Engineer: The target is a SigE family RNA polymerase sigma factor from Catenulisporales, possibly just one domain of it: MHDEDKSDFEQFMAARWQPLVRAAYVLTGNQQDAEDIAQTALTNAYSAWPRIRKADDVTVYVHRILINVFRTARRRRRVLEVLTSAVPERRSTAASAASESLHDRDEVAQALAQLAPRQRAVIVLRYLEDLTEAQTAAVLGCSVGTVKSQASKALAKLRTLHPEVSPEVSPIPVRPHAEPREQVAR

The starting design is a 66-residue minibinder: GVEPYRRERRSIVAHAKTPEEAFQRLLFLHVQTQLAYRAAPPGEKPGYRELLAAIKQGKHEAQARM

Predicted starting complex, target first:
């Protein structure tokens, strides 16, 4: 990679680290996994940087990398669980994950963890990352119709499971000391 | 080999003037080291894994100070 390309990538990397970690955290529910995914996404972006710089939609390209890394990590985790080999980060990150859970102001992230992975990805891309339906479809490799239907199903499930939280109205937690259910209507 | 990346990590830790600088330099070093790890022969991979863990820890320490 040429020196000009390295400088451009370093600026991109500095700007994108926190948003990528945030998106990955909502996808995985685990801070250590989220950082690993964001780091791998940045490494893959560096390898692809000449193509990313020329892309018609840099946002789509970058989020596609993120989603692919997440999908690969999830597949690999399922394989390890079948083989009964413990994932090392589970033990070493258990204290870190417990600490993150104790400070968890991310009721939205916990609610989203109850969605199927495709539905969770649609919600993250559409409402957390503010991608359009078309951009989300391009990132996920599906139709806009699929994005619309998955978003609708995800929002309905969220209203059922967490009626005090709505990504469309208020993605932040409802008042923690007063949690009346049924405040969020369908 | 892995030693140039080890030297760079030590240099960043010793000489970065702010936690923000340390974090940014370690983040880029992590990218470079991860690519080198992917290309490394199997006999060298344990050294890279050890260094990647150290870089990750350094990033956490810098981030906590920011």
């Amino acid at each position: 990679m040429h020196d000009e390309d390295k400088s451009d990538f370093e600026q991109f990397m500095a700007a994108r680290w926190q948003p990528l970690v945030r998106a990955a955290y909502v996808l995985t529910g685990n801070q250590q996994d989220a950082e690993d995914i964001a780091q791998t996404a940045l490494t893959n972006a560096y390898s692809a940087w000449p193509r990313i710089r020329k892309a018609d939609d840099v946002t789509v390209y970058v989020h596609r990398i993120l989603i692919n890394v997440f999908r690969t990590a999830r597949r690999r985790r399922r394989v390890l669980e079948v083989l009964t080999s413990a994932v090392p980060e589970r033990r070493s990150t258990a204290a870190s994950a417990a600490s993150e859970s104790l400070h968890d102001r991310d009721e939205v992230a916990q609610a989203l963890a109850q969605l199927a992975p495709r539905q969770r990805a649609v919600i993250v891309l559409r409402y957390l990352e503010d991608l359009t339906e078309a951009q989300t479809a391009a990132v996920l490799g599906c139709s806009v119709g699929t994005v619309k239907s998955q978003a609708s199903k995800a929002l309905a499930k969220l209203r059922t499971l967490h009626p005090e939280v709505s990504p469309e109205v208020s993605p932040i937690p409802v008042r923690p000391h007063a949690e009346p259910r049924e405040q969020v209507a369908r | 080999g892995v030693e140039p990346y080890r030297r760079e990590r030590r240099s960043i830790v010793a000489h970065a003037k702010t936690p923000e600088e340390a974090f940014q330099r370690l983040l880029f070093l992590h990218v470079q080291t991860q690519l080198a790890y992917r290309a490394a022969p199997p006999g060298e991979k344990p050294g890279y894994r050890e260094l990647l863990a150290a870089i990750k820890q350094g990033k956490h320490e810098a981030q906590a100070r920011m």

Where do they meet?

Analyst: On a helical face of the target, where Phe9, Met13, Trp17, Leu42 and Tyr46 form a largely hydrophobic patch beside polar Gln39, Thr40, Thr43 and Asn44. The binder lays its second helix across both, while its third reaches the target's Glu35, Asp36 and Gln39. All structures and outcomes here are computed predictions, not laboratory measurements.

Engineer: What does L35G do, in the binder's second helix?

Analyst: It is predicted to bind much more weakly. Leu35 rests against the target's Thr43 and Tyr46, and the variant has no reliable placement. Glycine removes that side chain and probably loosens the helix too.

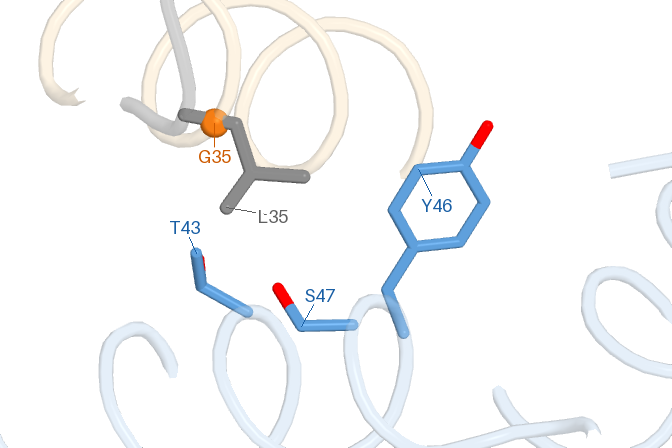
L35G beside target Thr43, Tyr46 and Ser47, with the old side chain gray, the new orange and target residues blue. Only one of the repeated predictions is pictured each time, with dashes for its possible hydrogen bonds; the description keeps to bonds found in a majority of the models.

Engineer: And F23L, earlier in that helix?

Analyst: That is expected to hurt. Phe23 lies against the target's Trp17, and with leucine the pose becomes uncertain. A flat aromatic ring may suit tryptophan better than a branched chain does.

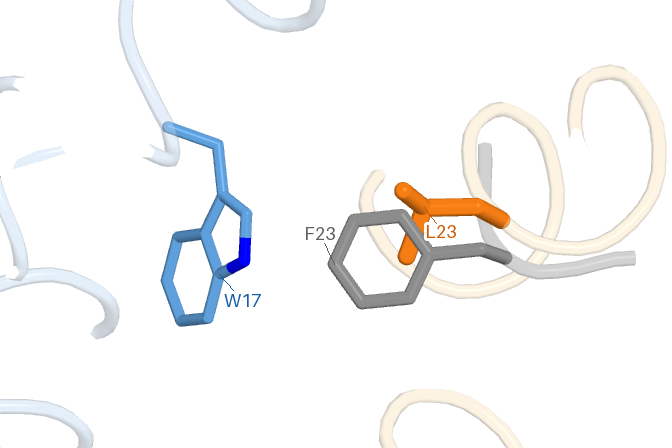
F23L beside target Trp17.

Engineer: What about F28D?

Analyst: The variant is predicted to bind far more weakly. Phe28 touches the target's Phe9, Glu10, Met13 and Tyr46, whereas aspartate yields no dependable pose. A negative charge likely fits poorly among hydrophobic groups and next to a glutamate.

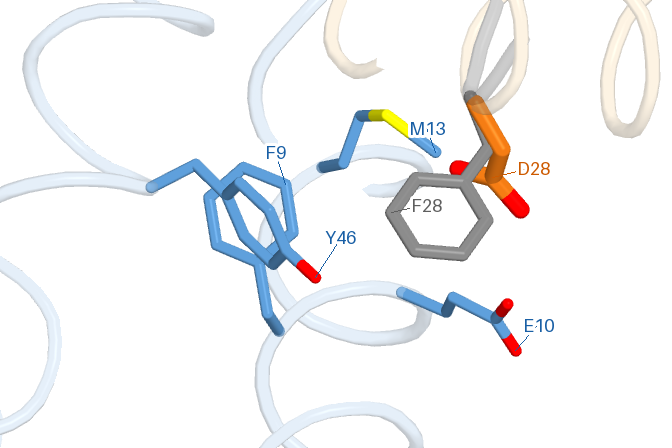
F28D laid onto the earlier pose, with target Phe9, Glu10, Met13 and Tyr46.

Engineer: How does R38A fare?

Analyst: It is expected to hurt badly. Arg38, further along the second helix, hydrogen-bonds to the target's Asn44. Alanine cannot make that bond, which may be why the placement becomes unclear.

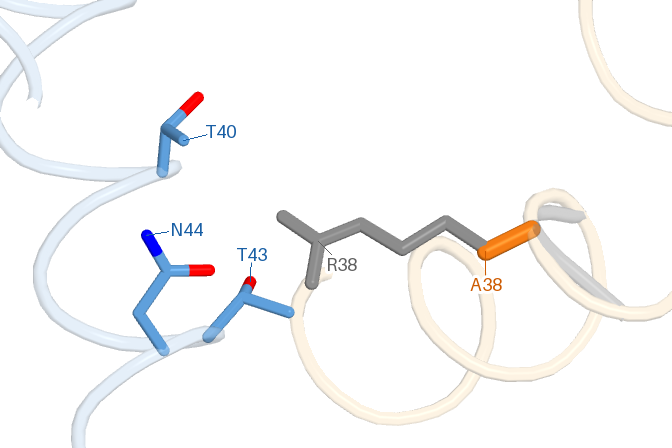
R38A laid onto the earlier pose, with target Thr40, Thr43 and Asn44.

Engineer: What happens with L27F, also in the second helix?

Analyst: Binding is predicted to be weaker. Leu27 nestles against the target's Met13, Trp17 and Leu42. Phenylalanine leaves the pose unresolved, perhaps because its ring is too bulky for that space.

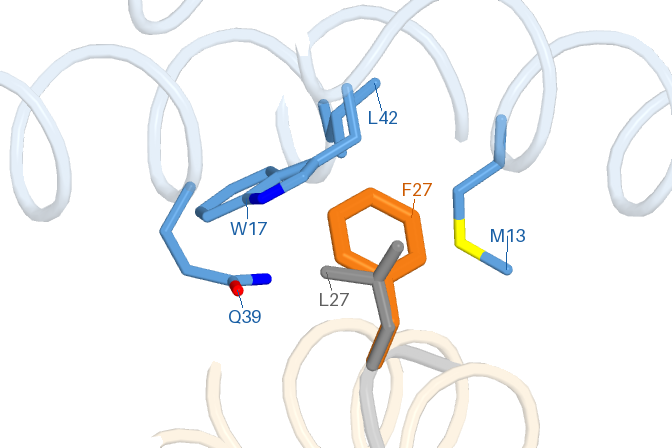
L27F laid onto the earlier pose, with target Met13, Trp17, Gln39 and Leu42.

Engineer: And V31M, one turn along?

Analyst: This change is expected to hurt. Val31 sits against the target's Leu42, Thr43 and Tyr46, and methionine gives no trustworthy arrangement. Both are hydrophobic, so the extra length may be the trouble.

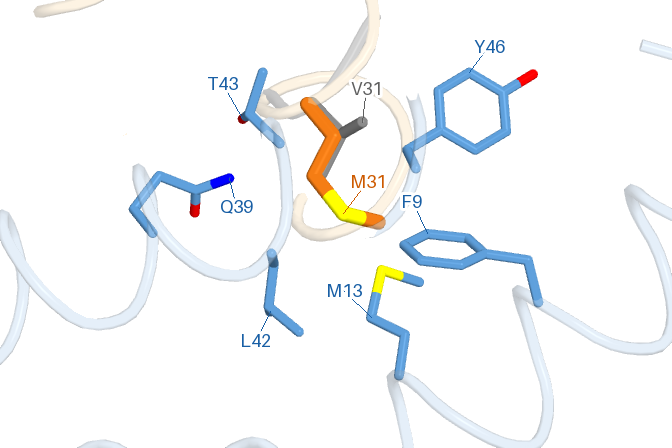
V31M laid onto the earlier pose, with target Phe9, Met13, Gln39, Leu42, Thr43 and Tyr46.

Engineer: What does H60R do, in the third helix?

Analyst: It is predicted to bind more tightly. His60's hydrogen bond to the target's Glu35 becomes a salt bridge from Arg60. Arginine is longer and reliably positive, which plausibly suits that acidic partner. This variant becomes the running best.

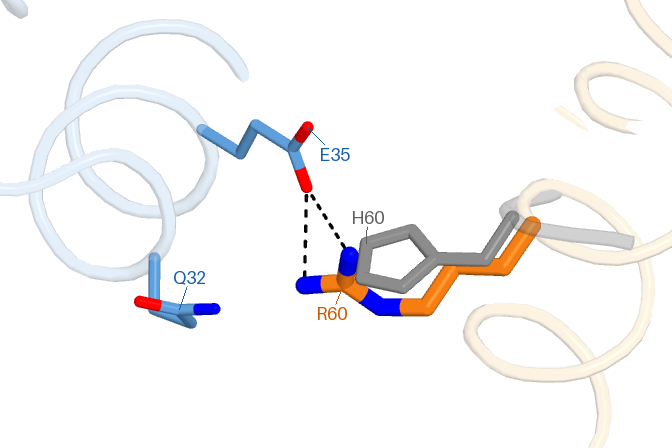
H60R beside target Gln32 and Glu35.

Engineer: With Arg60 in place, what about R25K in the second helix?

Analyst: It is expected to hurt greatly. Arg25 has no consistent contact with the target, yet lysine leaves the pose in doubt. The contacts do not explain this, and arginine stays.

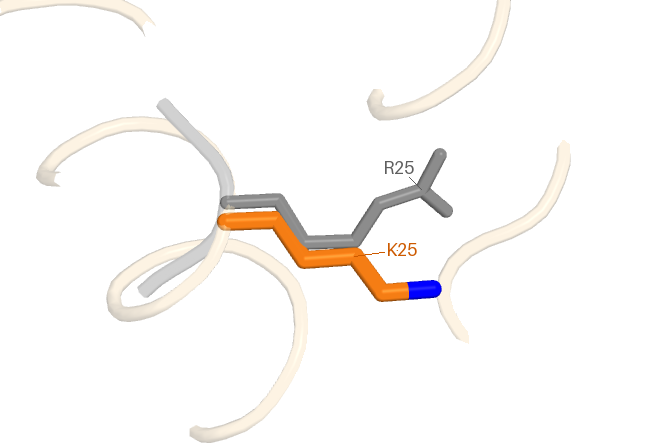
R25K, with no target residue close enough to draw.

Engineer: And L27N?

Analyst: That variant is predicted to bind much more tightly. Asn27 keeps leucine's contacts with the target's Met13 and Trp17 but not Leu42. Elsewhere, the binder's Val31 gains target Met13, its Gln32 gains Tyr46, and its Leu35 trades Thr43 for Ser47. Hydrogen bonds from binder His30 to target Gln39 and from binder Gln34 to target Thr43 disappear.

A polar residue is surprising here. Its compact shape may let the helix settle differently, though the contacts do not establish that. The running best now carries H60R+L27N.

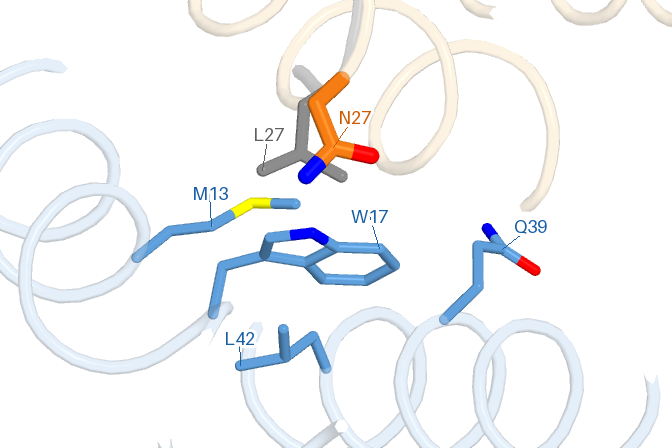
L27N beside target Met13, Trp17, Gln39 and Leu42.

Engineer: What does F23M do to that design?

Analyst: Much weaker binding is predicted. Phe23 touches the target's Trp17, while Met23 finds no lasting partner. The binder's Leu35 regains target Thr43, and its Gln32 loses Tyr46. As with leucine, hydrophobicity without a ring seems insufficient.

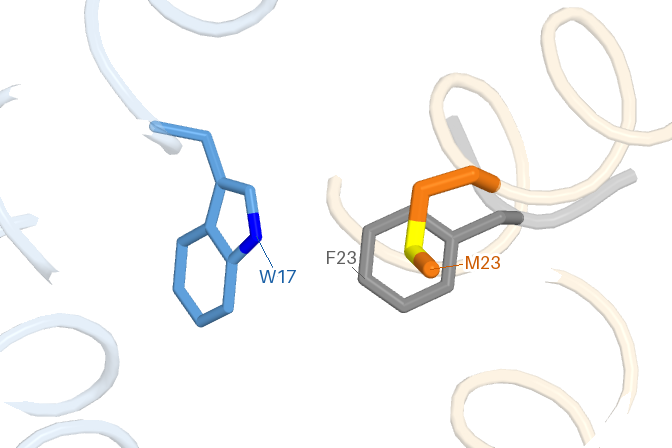
F23M beside target Trp17.

Engineer: How about N27A?

Analyst: It is expected to hurt severely. Asn27 meets the target's Met13 and Trp17, but with alanine no clear pose emerges. Simply shrinking this position is apparently not enough, so asparagine's intermediate size or its amide may matter.

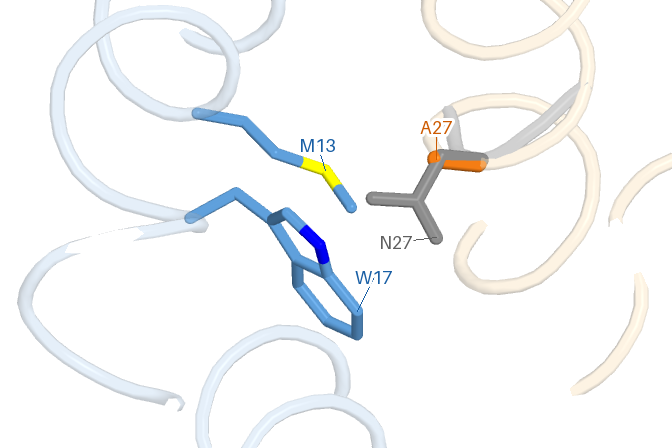
N27A laid onto the earlier pose, with target Met13 and Trp17.

Engineer: And R38G?

Analyst: It is predicted to bind far more weakly. In the running best, Arg38 leans on the target's Thr43 as well as hydrogen-bonding to Asn44. Glycine offers no side chain for either role and may fray the helix, and the placement is unreliable.

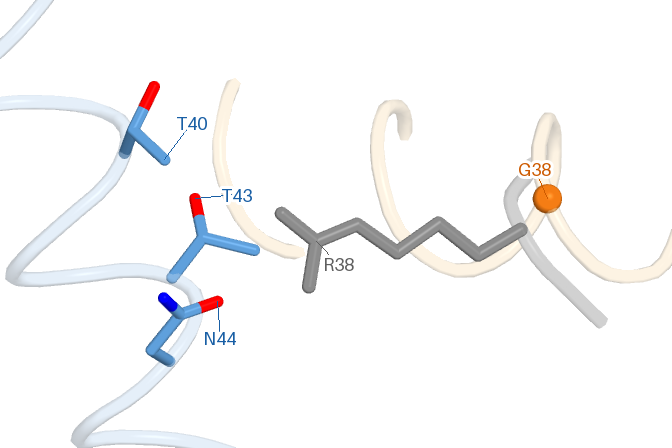
R38G beside target Thr40, Thr43 and Asn44.

Engineer: What comes of V31Y?

Analyst: The change is expected to hurt a great deal. Val31 now fits among the target's Met13, Leu42, Thr43 and Tyr46. Tyrosine produces no convincing pose, probably because it overfills that space.

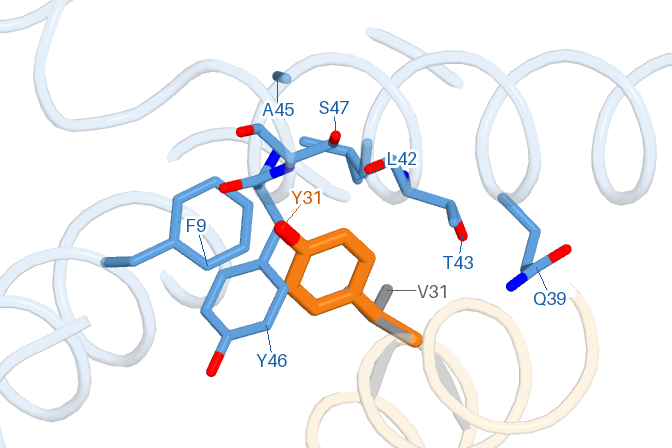
V31Y laid onto the earlier pose, with target Phe9, Gln39, Leu42, Thr43, Ala45, Tyr46 and Ser47.

Engineer: And V31A?

Analyst: This variant is predicted to bind much more weakly. Ala31 retains the target's Thr43 but loses Met13, Leu42 and Tyr46, and the binder's Arg38 slips off Thr43. Alanine seems to underfill a space that methionine and tyrosine crowd.

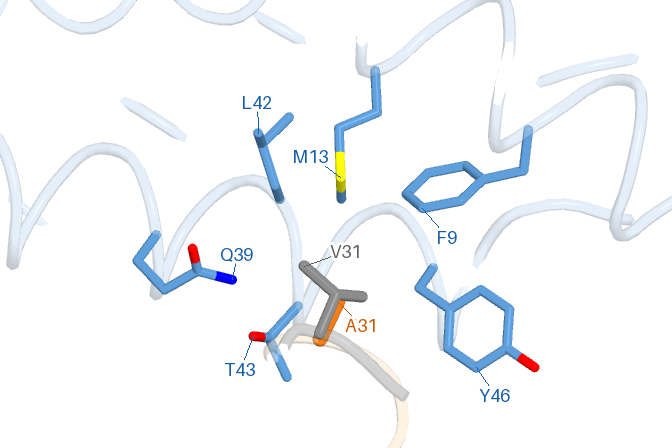
V31A beside target Phe9, Met13, Gln39, Leu42, Thr43 and Tyr46.

Engineer: What does R25K do with Asn27 present?

Analyst: Predicted binding is essentially unchanged. Arg25 only grazes the target's Glu10, while Lys25 forms a salt bridge with it. An exposed charge pair may add little because water competes for both partners. Given the earlier result, the effect appears to depend on the surrounding design. The running best keeps arginine.

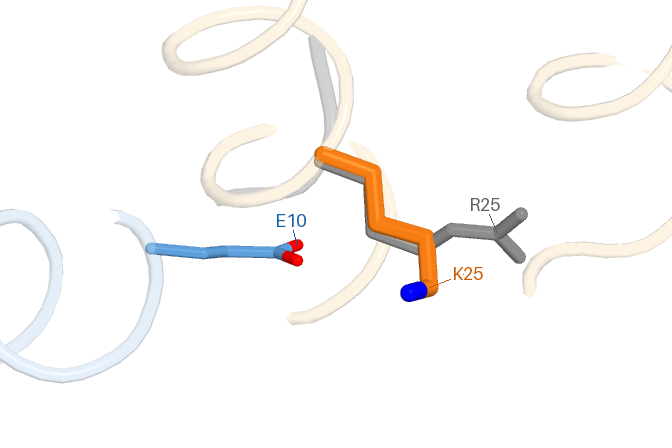
R25K beside target Glu10.

Engineer: What about R38V?

Analyst: It is expected to hurt heavily. Arg38's contacts with the target's Thr43 and Asn44 vanish, and valine makes no stable replacement. Like alanine and glycine, it presumably lacks the necessary reach and polar tip.

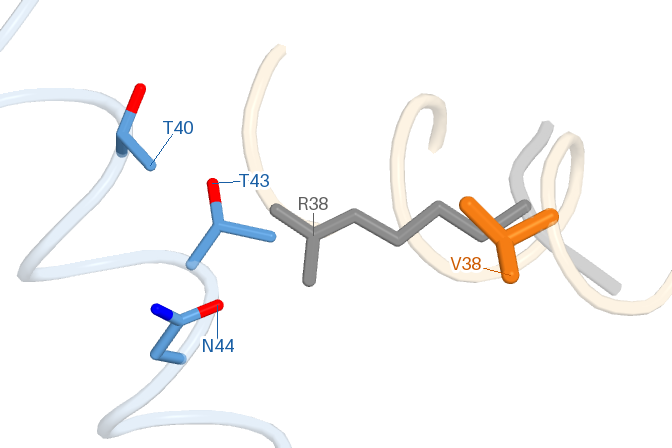
R38V beside target Thr40, Thr43 and Asn44.

Engineer: How does V31E fare?

Analyst: Binding is predicted to be far weaker. Valine's fit against the target's Met13, Leu42, Thr43 and Tyr46 gives way to an uncertain pose. Glutamate is longer, and burying its charge there is probably costly.

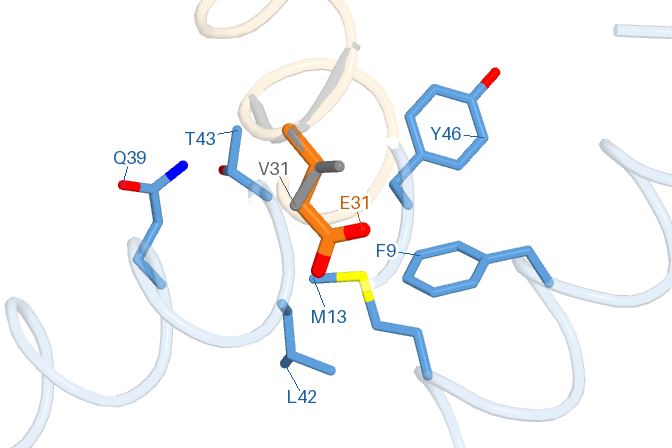
V31E laid onto the earlier pose, with target Phe9, Met13, Gln39, Leu42, Thr43 and Tyr46.

Engineer: And Q32E, next door on the binder?

Analyst: It is expected to make little difference. Glu32 preserves glutamine's contact with the target's Tyr46 and adds a salt bridge to Lys6. The cost of pulling water off those charges may offset the gain. Glutamine stays.

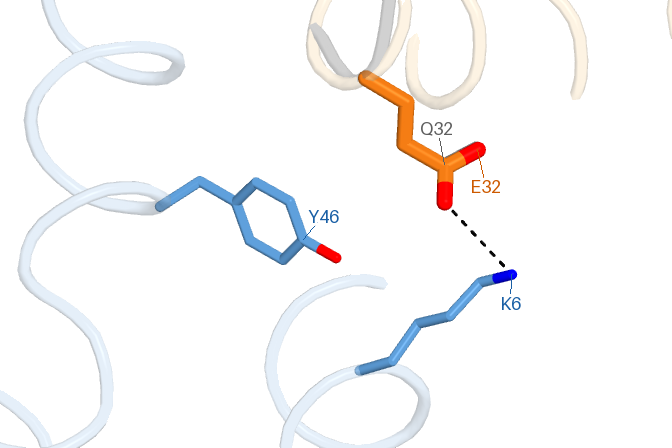
Q32E with the old binder laid onto the new pose, beside target Lys6 and Tyr46.

Engineer: Which design is best overall?

Analyst: The one carrying H60R+L27N, which has a confidently modelled interface and is predicted to bind much more tightly than the start: GVEPYRRERRSIVAHAKTPEEAFQRLNFLHVQTQLAYRAAPPGEKPGYRELLAAIKQGKREAQARM

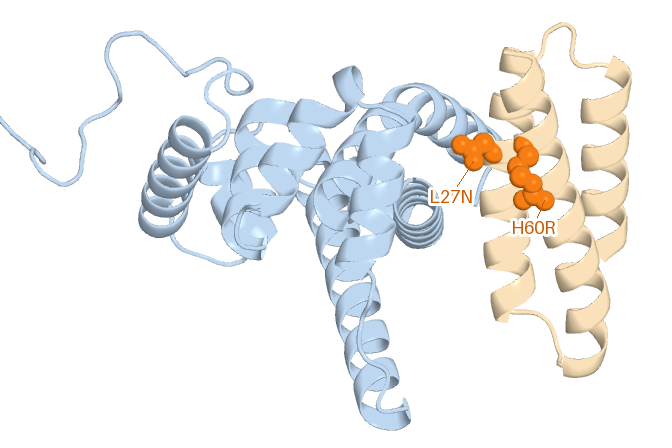
The whole final complex, with the target pale blue, the binder pale orange and the side chains that differ from the start as orange spheres.

Engineer: So what does this target want from a binder?

Analyst: The predictions favor a closely fitted second helix. On it, they favor aromatic Phe23 against target Trp17, compact Asn27 against Met13 and Trp17, and Phe28 against Lys6, Phe9, Glu10 and Tyr46. Position 31 appears to need a small branched hydrophobe, with valine filling the space among target Met13, Leu42, Thr43 and Tyr46. Leu35 covers target Tyr46 and Ser47, and the long, polar Arg38 reaches Thr43 and Asn44.

Arginine is also favored at binder position 60, although its salt bridge to target Glu35 is not among the final design's steady contacts. New salt bridges from positions 25 and 32 bring no predicted gain.

The predictions argue against losing the ring at 23, placing acids at 28 or 31, enlarging or shrinking Val31, using phenylalanine or alanine at 27, putting glycine at 35, and shortening Arg38.